# Mutating a nanobody against a DUF4440 domain-containing protein

Target, a DUF4440 domain-containing protein from Bacteroidota: MKKVHYFVVIFIMISISGYCQSKQQKEVTAAVELLKRGIVDADKGLLGSITADQLVYGHSNGKVQNKSEFISEILDTKTMDYSSIDLSDQTIQISGNAAVVHCIYSAETISKGAPGHLKIGVMLIWQKQHGAWKLLARQAYKV

Starting nanobody, numbered sequentially along the chain: QVQLQESGGGLVQAGGSLRLSCAASGNIDSLNVMGWYRQAPGKEREFVAAIILSVSTFYADSVKGRFTISRDNAKNTVYLQMNSLKPEDTAVYYCASLRSGYWGQGTQVTVSS

Here is the predicted structure of the unmutated complex.
């Protein structure tokens, strides 16, 4: 009787917790897709809305940008144009209003008219601000 | 497949209000990220607002505090409440499924001074 009762209680608590994490994971997954759309489309308004004002955007070469510098670089499609972005091996860890997304980022690019390919590891830090997940930090690294 | 039908556009005086509706049908996963864009004559289409599921909302700076995006999951309908309208809000407004890239036909909003 006690063992059956403990299994039922644990199962119910796990199910409730799993539902809450699943909903938050869907929200963060959708926010990542929105960011990807903004980059590929060079969409100033969308990028401005999905990023935190305190954004720290680190590149694999050591360059670090703030929000305005990141957006300005994405909008400069003559220097670098992202034609497609594929995110693989994505994992999401959620803790309160923070989410850590880790993935392999593969992009097809046009850089000063020349085709290129970029493959890097990426960590994204998301923060829920006023009910919306905003990108707070991004760091890329060489794989 | 995703089908999007906007309605609720029209002529309104500056300072007035309109509510746009977007009836959506199709694959439910394609409808997780919905948004509104607008295109004024001679200008590029620009971002207005987005909603993730029915919870997280995002706005262009030019419409913050005046426009509200919302969603009724039971009706599978996305709304854009537009208050304090200005002549520069005059445009064709498009509903979009941002994950799948589908667009509606658009609804005209004209704000007279």
């Amino acid at each position: 009787m006690k063992k059956v009762h403990y299994f039922v209680v644990i199962f119910i608590m796990i199910s409730i917790s799993g539902y809450c994490q699943s909903k938050q994971q869907k929200e963060v997954t959708a926010a990542v897709e929105l960011l990807k759309r903004g980059i590929v489309d060079a969409d100033k308004g969308l990028l401005g809305s999905i990023t935190a004002d305190q954004l720290v955007y680190g590149h694999s070469n050591g360059k670090v940008q703030n929000k305005s510098e990141f957006i300005s670089e994405i909008l400069d499609t003559k220097t670098m144009d992202y034609s497609s972005i594929d995110l693989s091996d994505q994992t999401i860890q959620i803790s309160g209003n923070a989410a850590v997304v880790h993935c392999i980022y593969s992009a097809e690019t046009i850089s000063k008219g020349a085709p290129g390919h970029l493959k890097i590891g990426v960590m994204l830090i998301w923060q829920k601000q006023h009910g919306a997940w905003k990108l707070l930090a991004r760091q890329a690294y060489k794989v | 497949q995703v089908q999007l039908q906007e309605s609720g556009g029209g002529l309104v005086q500056a300072g007035g209000s309109l509510r746009l509706s977007c009836a959506a049908s199709g694959n439910i996963d394609s409808l997780n990220v919905m948004g509104w864009y607008r295109q004024a004559p001679g200008k590029e289409r620009e971002f207005v607002a987005a909603i993730i599921l029915s919870v997280s909302t995002f706005y262009a700076d030019s419409v913050k505090g005046r426009f509200t995006i919302s969603r009724d999951n039971a009706k599978n309908t996305v709304y854009l409440q537009m208050n304090s309208l200005k002549p520069e809000d005059t445009a064709v407004y498009y509903c979009a499924s941002l994950r799948s890239g589908y667009w509606g036909q658009g609804t005209q909003v004209t704000v007279s001074s």

Nothing here was measured at the bench: all structures and effects on binding are a model's predictions.

1. The first design put threonine in place of the nanobody's Ile52, a CDR2 residue that rested against the target's helical Ala30, Ala31 and Leu34. It was expected to be a much weaker binder than the start. Thr52 reached only Ala30, and the binder's Leu98 lost target Leu34, although its Ser56 gained a hydrogen bond to target Glu27. A smaller, more polar side chain probably covered this nonpolar patch poorly.

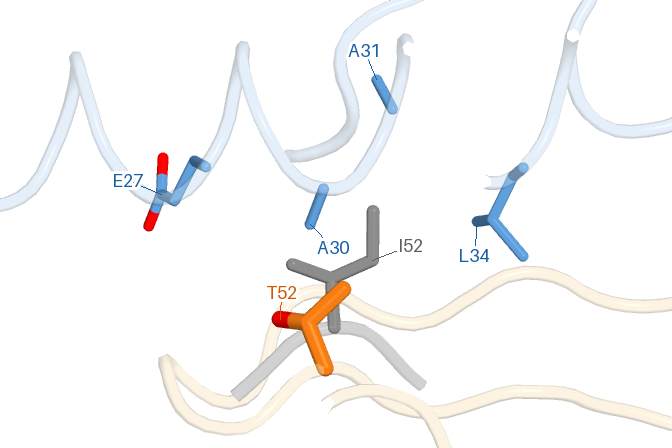
Threonine in place of Ile52 near Glu27, Ala30, Ala31 and Leu34, with the old side chain gray, the new one orange and target residues blue. Dashes in these pictures mark polar contacts in a single prediction; the discussion ignores those that don't recur across predictions.

2. Next came glycine in place of Ser54, a CDR2 residue with no lasting hold on the target. In silico it performed about as well as the start, which remained the current lead. Glycine made no steady contact either, and although neighboring Leu53 settled against the target's Lys26 and Glu27, that brought no clear benefit.

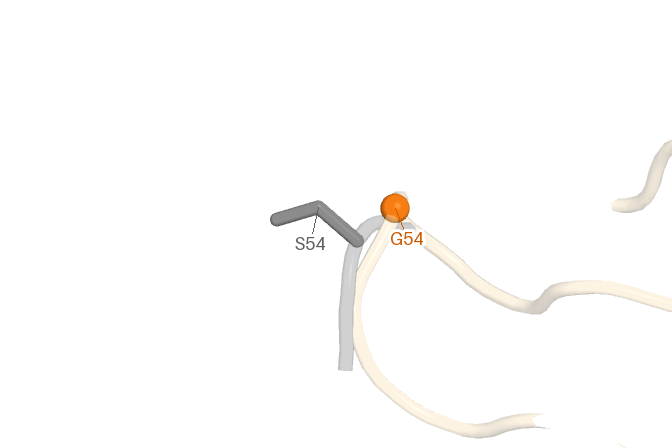
Glycine in place of Ser54, with no target residue close enough to draw.

3. Isoleucine went in place of CDR2's Thr57, which only grazed the target's Ala132. This mutation was expected to hurt. Isoleucine grazed Ala132 too, but the binder's Ser56 lost its hydrogen bond to the backbone of target Gly131, and Phe58 came off target Lys134. The added bulk may have displaced the neighbors on either side.

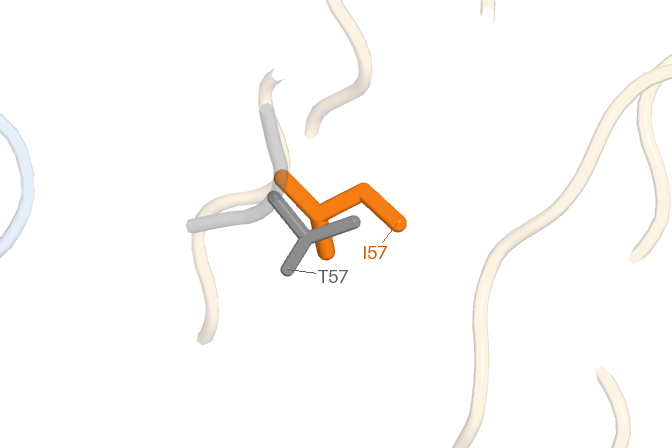
Isoleucine in place of Thr57, with no target residue near enough to show.

4. Alanine in place of Thr57 shrank the same side chain at the edge of target Ala132. Little change in binding was expected, and the current lead stood. Alanine kept the glancing contact and its neighbors kept theirs, suggesting that threonine's hydroxyl contributed little.

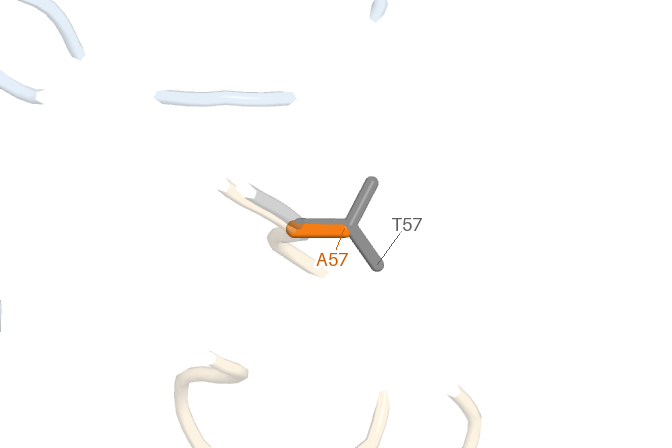
Alanine in place of Thr57, with no target residue in drawing range.

5. In CDR3, leucine went in place of Arg99, which brushed the target's Arg37. The design outperformed the start in silico and became the current lead. Leu99 lay against target Glu33 and Leu34, while the binder's Val33 let go of target Ala30. Trading a positive charge near Arg37 for a side chain that fitted against the helix probably explained the gain.

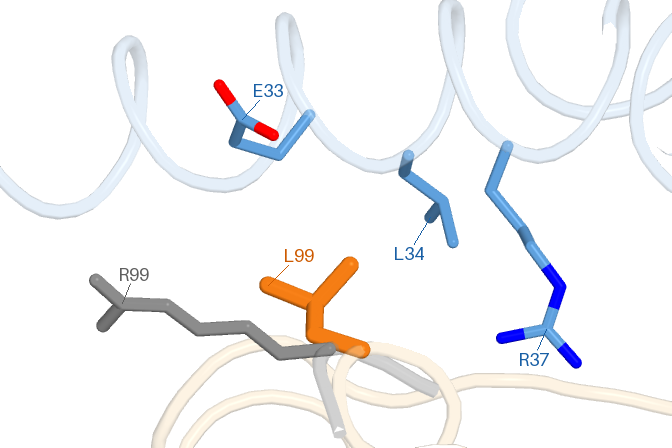
Leucine in place of Arg99, beside the target's Glu33, Leu34 and Arg37.

6. Isoleucine in place of Leu99 altered the residue now lying on target Glu33 and Leu34. This was expected to hurt badly. Ile99 lost that packing and made only a hydrogen bond from its backbone to target Arg37. Isoleucine branches closer to the backbone than leucine, so shape apparently mattered as well as hydrophobicity.

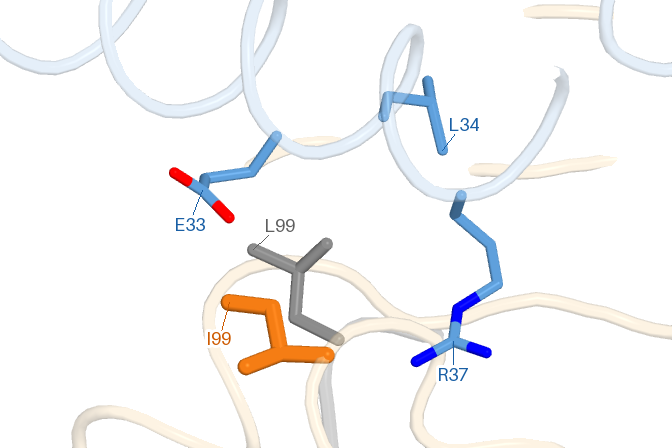
Isoleucine in place of Leu99, with the target's Glu33, Leu34 and Arg37.

7. Phenylalanine was tried in place of CDR2's Ser56, which hydrogen-bonded to the backbone of target Gly131 and sat against Ala132. The design underperformed the current lead by a wide margin in silico. The model could not place it reliably on the target, so its contacts were unknown. The ring lacked serine's hydroxyl and may also have been too large.

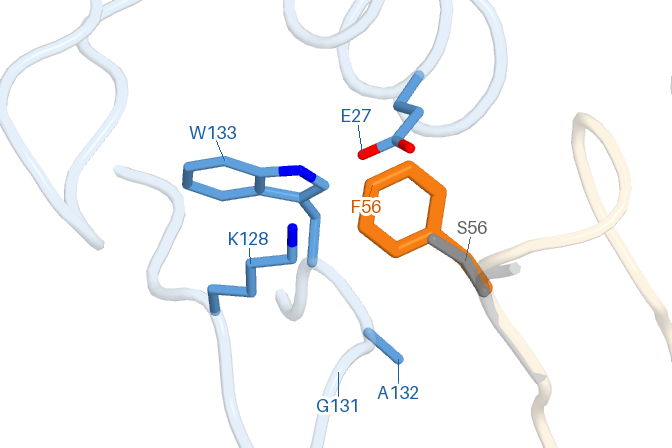
Phenylalanine in place of Ser56, overlaid on the earlier design's pose near target Glu27, Lys128, Gly131, Ala132 and Trp133.

8. Arginine went in place of Gly101, a CDR3 residue that scarcely met the target's Arg37. Expected to be a stronger binder, this design took over as the current lead. Arg101 formed a salt bridge with target Asp41 and lay along Arg37, despite their like charges. Reaching this part of the helix may have helped, though the contacts did not establish that the salt bridge was responsible.

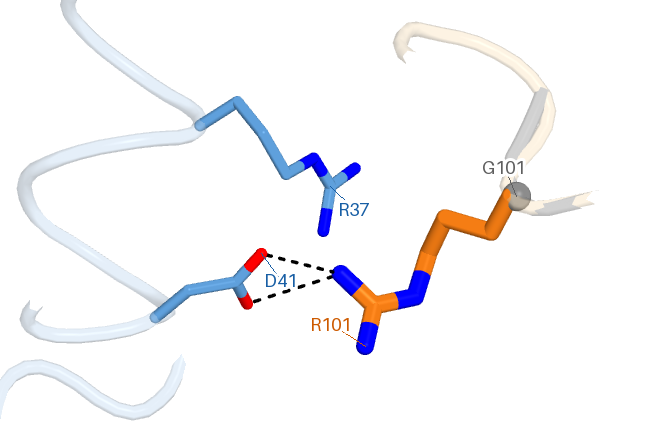
Arginine in place of Gly101, next to the target's Arg37 and Asp41.

9. Back in CDR2, arginine went in place of Leu53, which lightly touched the target's Lys26 and Glu27. A much weaker binder was expected. Arg53 stayed just as peripheral, forming no salt bridge with Glu27, and the binder's Val55 lost its packing on that glutamate. Repulsion from Lys26 was possible, but the contacts did little to explain so large a drop.

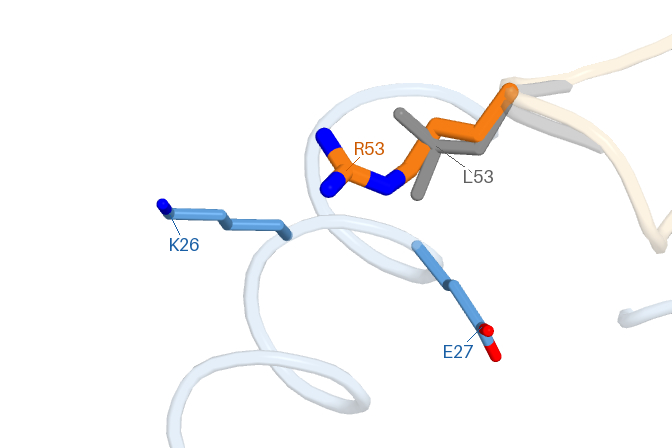
Arginine in place of Leu53, near the target's Lys26 and Glu27.

10. Glutamate in place of Arg101 reversed the charge that paired with target Asp41 and lay beside Arg37. The mutation was expected to make little difference, and arginine stayed. Glu101 packed against Arg37 and formed a salt bridge with it, while the binder's Val55 slipped off target Glu27. With both charges on offer, the helix could apparently partner either sign.

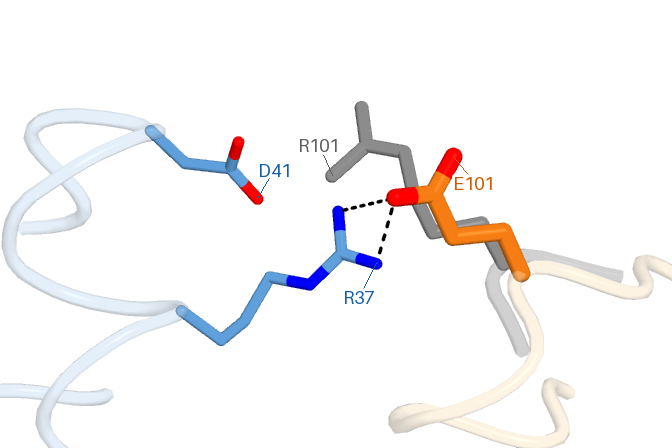
Glutamate in place of Arg101, with the target's Arg37 and Asp41.

11. This design combined leucine in place of CDR1's Val33, which touched target Leu34, with glutamine in place of Leu99, which rested on target Glu33. It underperformed heavily in silico. Leu33 spread across the target's Ala30, Glu33 and Leu34, but Gln99 only skimmed Arg37. The binder's Phe58 also gained contact with target Lys134, and its Lys64 moved away from that like charge. Losing Leu99's packing was a plausible cause, as in design 6, but crowding by Leu33 could not be excluded.

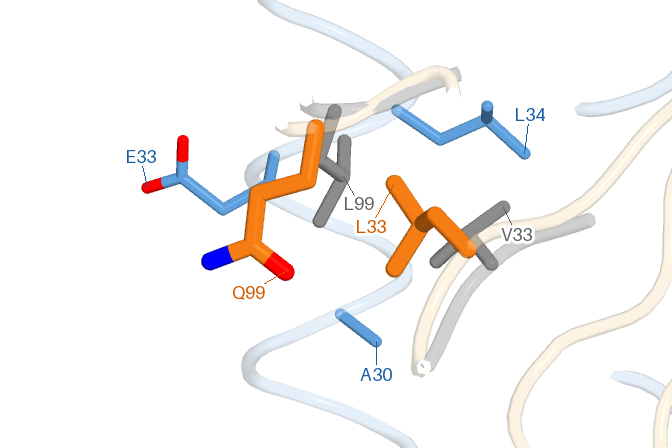
Leucine in place of Val33 and glutamine in place of Leu99, near target Ala30, Glu33 and Leu34.

12. Proline went in place of Ile52, then on target Ala30 and Ala31, and glycine in place of Arg101, on target Arg37 and Asp41. Together they were expected to hurt severely. Pro52 kept only Ala30 and Gly101 had no steady contact, while the binder's Val55 and Ser56 lost their packing on target Glu27 and Ala132, respectively. The shrunken coverage at position 52 echoed design 1, although this pair alone could not assign the blame.

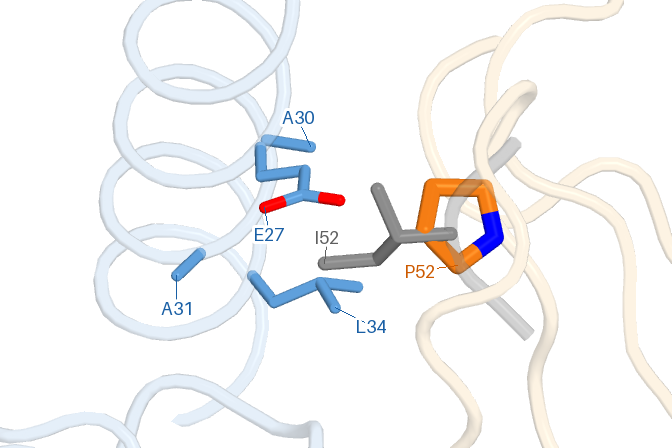
Proline in place of Ile52, with the target's Glu27, Ala30, Ala31 and Leu34.

13. Alanine in place of Val33 trimmed the CDR1 side chain touching target Leu34. In silico the design roughly matched the current lead, which was kept. Ala33 hardly reached Leu34, but the binder's Ile52 picked up that contact, perhaps compensating.

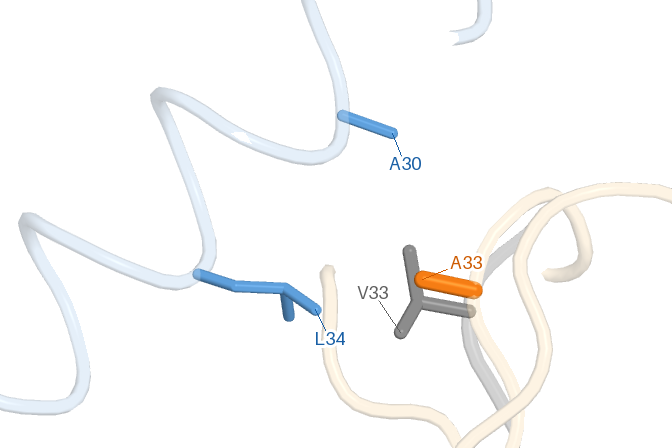
Alanine in place of Val33, near the target's Ala30 and Leu34.

14. Asparagine went in place of CDR2's Val55, which lay against target Lys23 and Glu27, along with arginine in place of CDR3's Leu98, which lay against target Leu34. The result was expected to be a far weaker binder. No trustworthy binding pose emerged. Both mutations swapped nonpolar packing for a polar or charged group, and either could have been responsible.

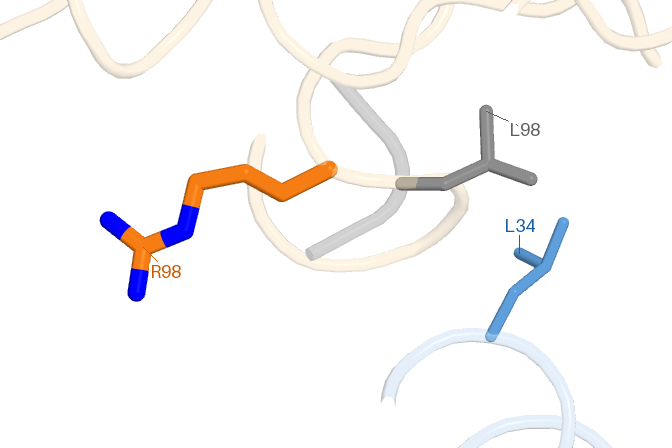
Arginine in place of Leu98, overlaid on the earlier design's pose beside target Leu34.

15. Leucine went in place of CDR2's Phe58, which covered target Ser49, Ile50 and Ala132, together with glycine in place of Arg101, the partner of target Arg37 and Asp41. Binding was expected to stay about the same, so neither was adopted. Leu58 held Ser49 and Ile50 but not Ala132, and Gly101 made no lasting contact. The binder's Ile52 gained target Leu34, while Val55 and Ser56 lost their packing on target Glu27 and Ala132. Leucine apparently preserved enough of the ring's nonpolar contact.

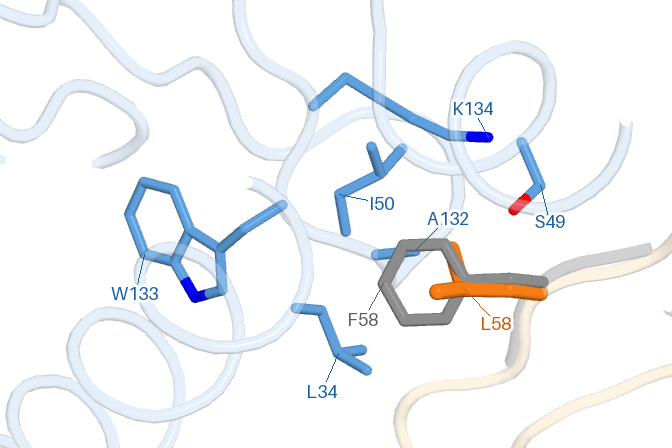
Leucine in place of Phe58, among the target's Leu34, Ser49, Ile50, Ala132, Trp133 and Lys134.

16. Glycine in place of Ser54, which had no steady target contact, was paired with tyrosine in place of Phe58, on target Ser49, Ile50 and Ala132. The pair was expected to help, and this design became the current lead. Tyr58 kept those contacts, extended along the target's strand to Trp133 and Lys134, and hydrogen-bonded to the Trp133 backbone. Gly54 stayed clear of the target, while Leu53 again settled on target Lys26 and Glu27. Since Gly54 alone had been neutral in design 2, tyrosine's added hydroxyl was the likelier cause, though it was never tested separately.

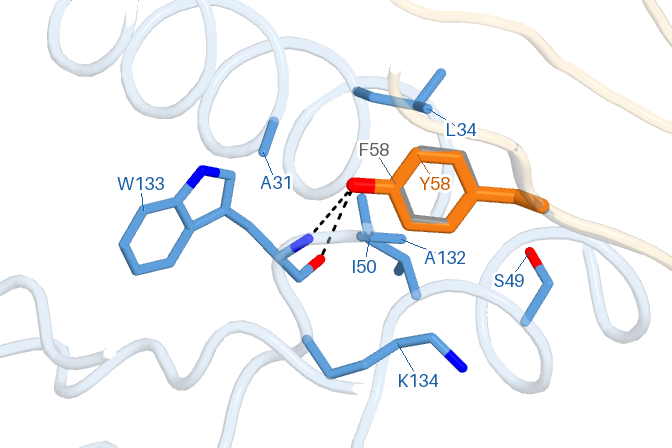
Tyrosine in place of Phe58, among the target's Ala31, Leu34, Ser49, Ile50, Ala132, Trp133 and Lys134.

17. Glycine in place of Arg101, now on its own, removed the side chain contacting target Arg37 and Asp41. The design ran about level with the current lead in silico, and arginine was retained. Gly101 had no steady contact, so the salt bridge seemed dispensable in this background. The contacts did not explain the contrast with design 8.

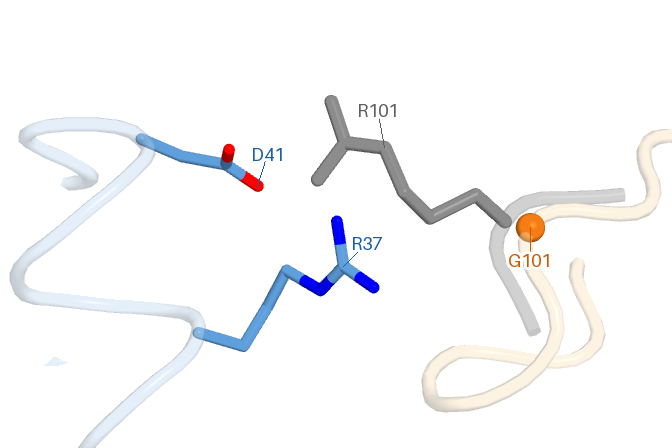
Glycine in place of Arg101, by the target's Arg37 and Asp41.

18. Tyrosine in place of Arg101 set a neutral ring where arginine had met target Arg37 and Asp41. It was expected neither to help nor to hurt appreciably, and the current lead stood. Tyr101 packed against both residues and hydrogen-bonded to Asp41, another sign that this position accepted varied chemistry.

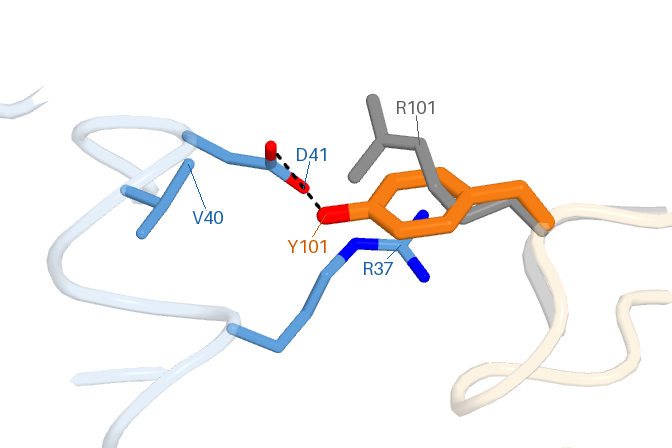
Tyrosine in place of Arg101, with the target's Arg37, Val40 and Asp41.

The best overall was design 16, which carried Gly54, Tyr58, Leu99 and Arg101. It had a confidently modelled interface and was expected to be a much stronger binder than the start.

Final nanobody: QVQLQESGGGLVQAGGSLRLSCAASGNIDSLNVMGWYRQAPGKEREFVAAIILGVSTYYADSVKGRFTISRDNAKNTVYLQMNSLKPEDTAVYYCASLLSRYWGQGTQVTVSS

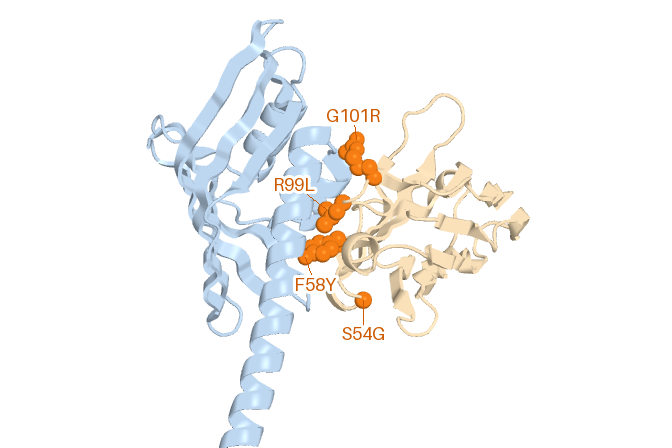
The final complex, with the target pale blue, the binder pale orange and side chains that differ from the start as orange spheres.

The predictions favored well-fitted nonpolar side chains on the target helix around Ala30, Ala31, Glu33 and Leu34. The binder's Ile52 and Leu99 mattered most clearly, supported by Leu98 and a small residue at 33, with Leu53 and Val55 lying by target Glu27. At the target's Gly131 to Lys134 stretch, they favored hydrogen bonds to the backbone, from a small Ser56 and from Tyr58, whose ring also covered target Ser49 and Ile50. In the framework, Tyr37 bonded to target Asp43 and Phe47 packed on target Gly45, Leu46 and Ser49, but neither was varied. Binder position 101, facing Arg37 and Asp41, was permissive.

The predictions argued against threonine at binder position 52, isoleucine or arginine at 99, arginine at 53, and added bulk at 56 or 57. Pro52, Leu33, Gln99, Asn55 and Arg98 appeared only in pairs that fared poorly, so the case against each was less certain.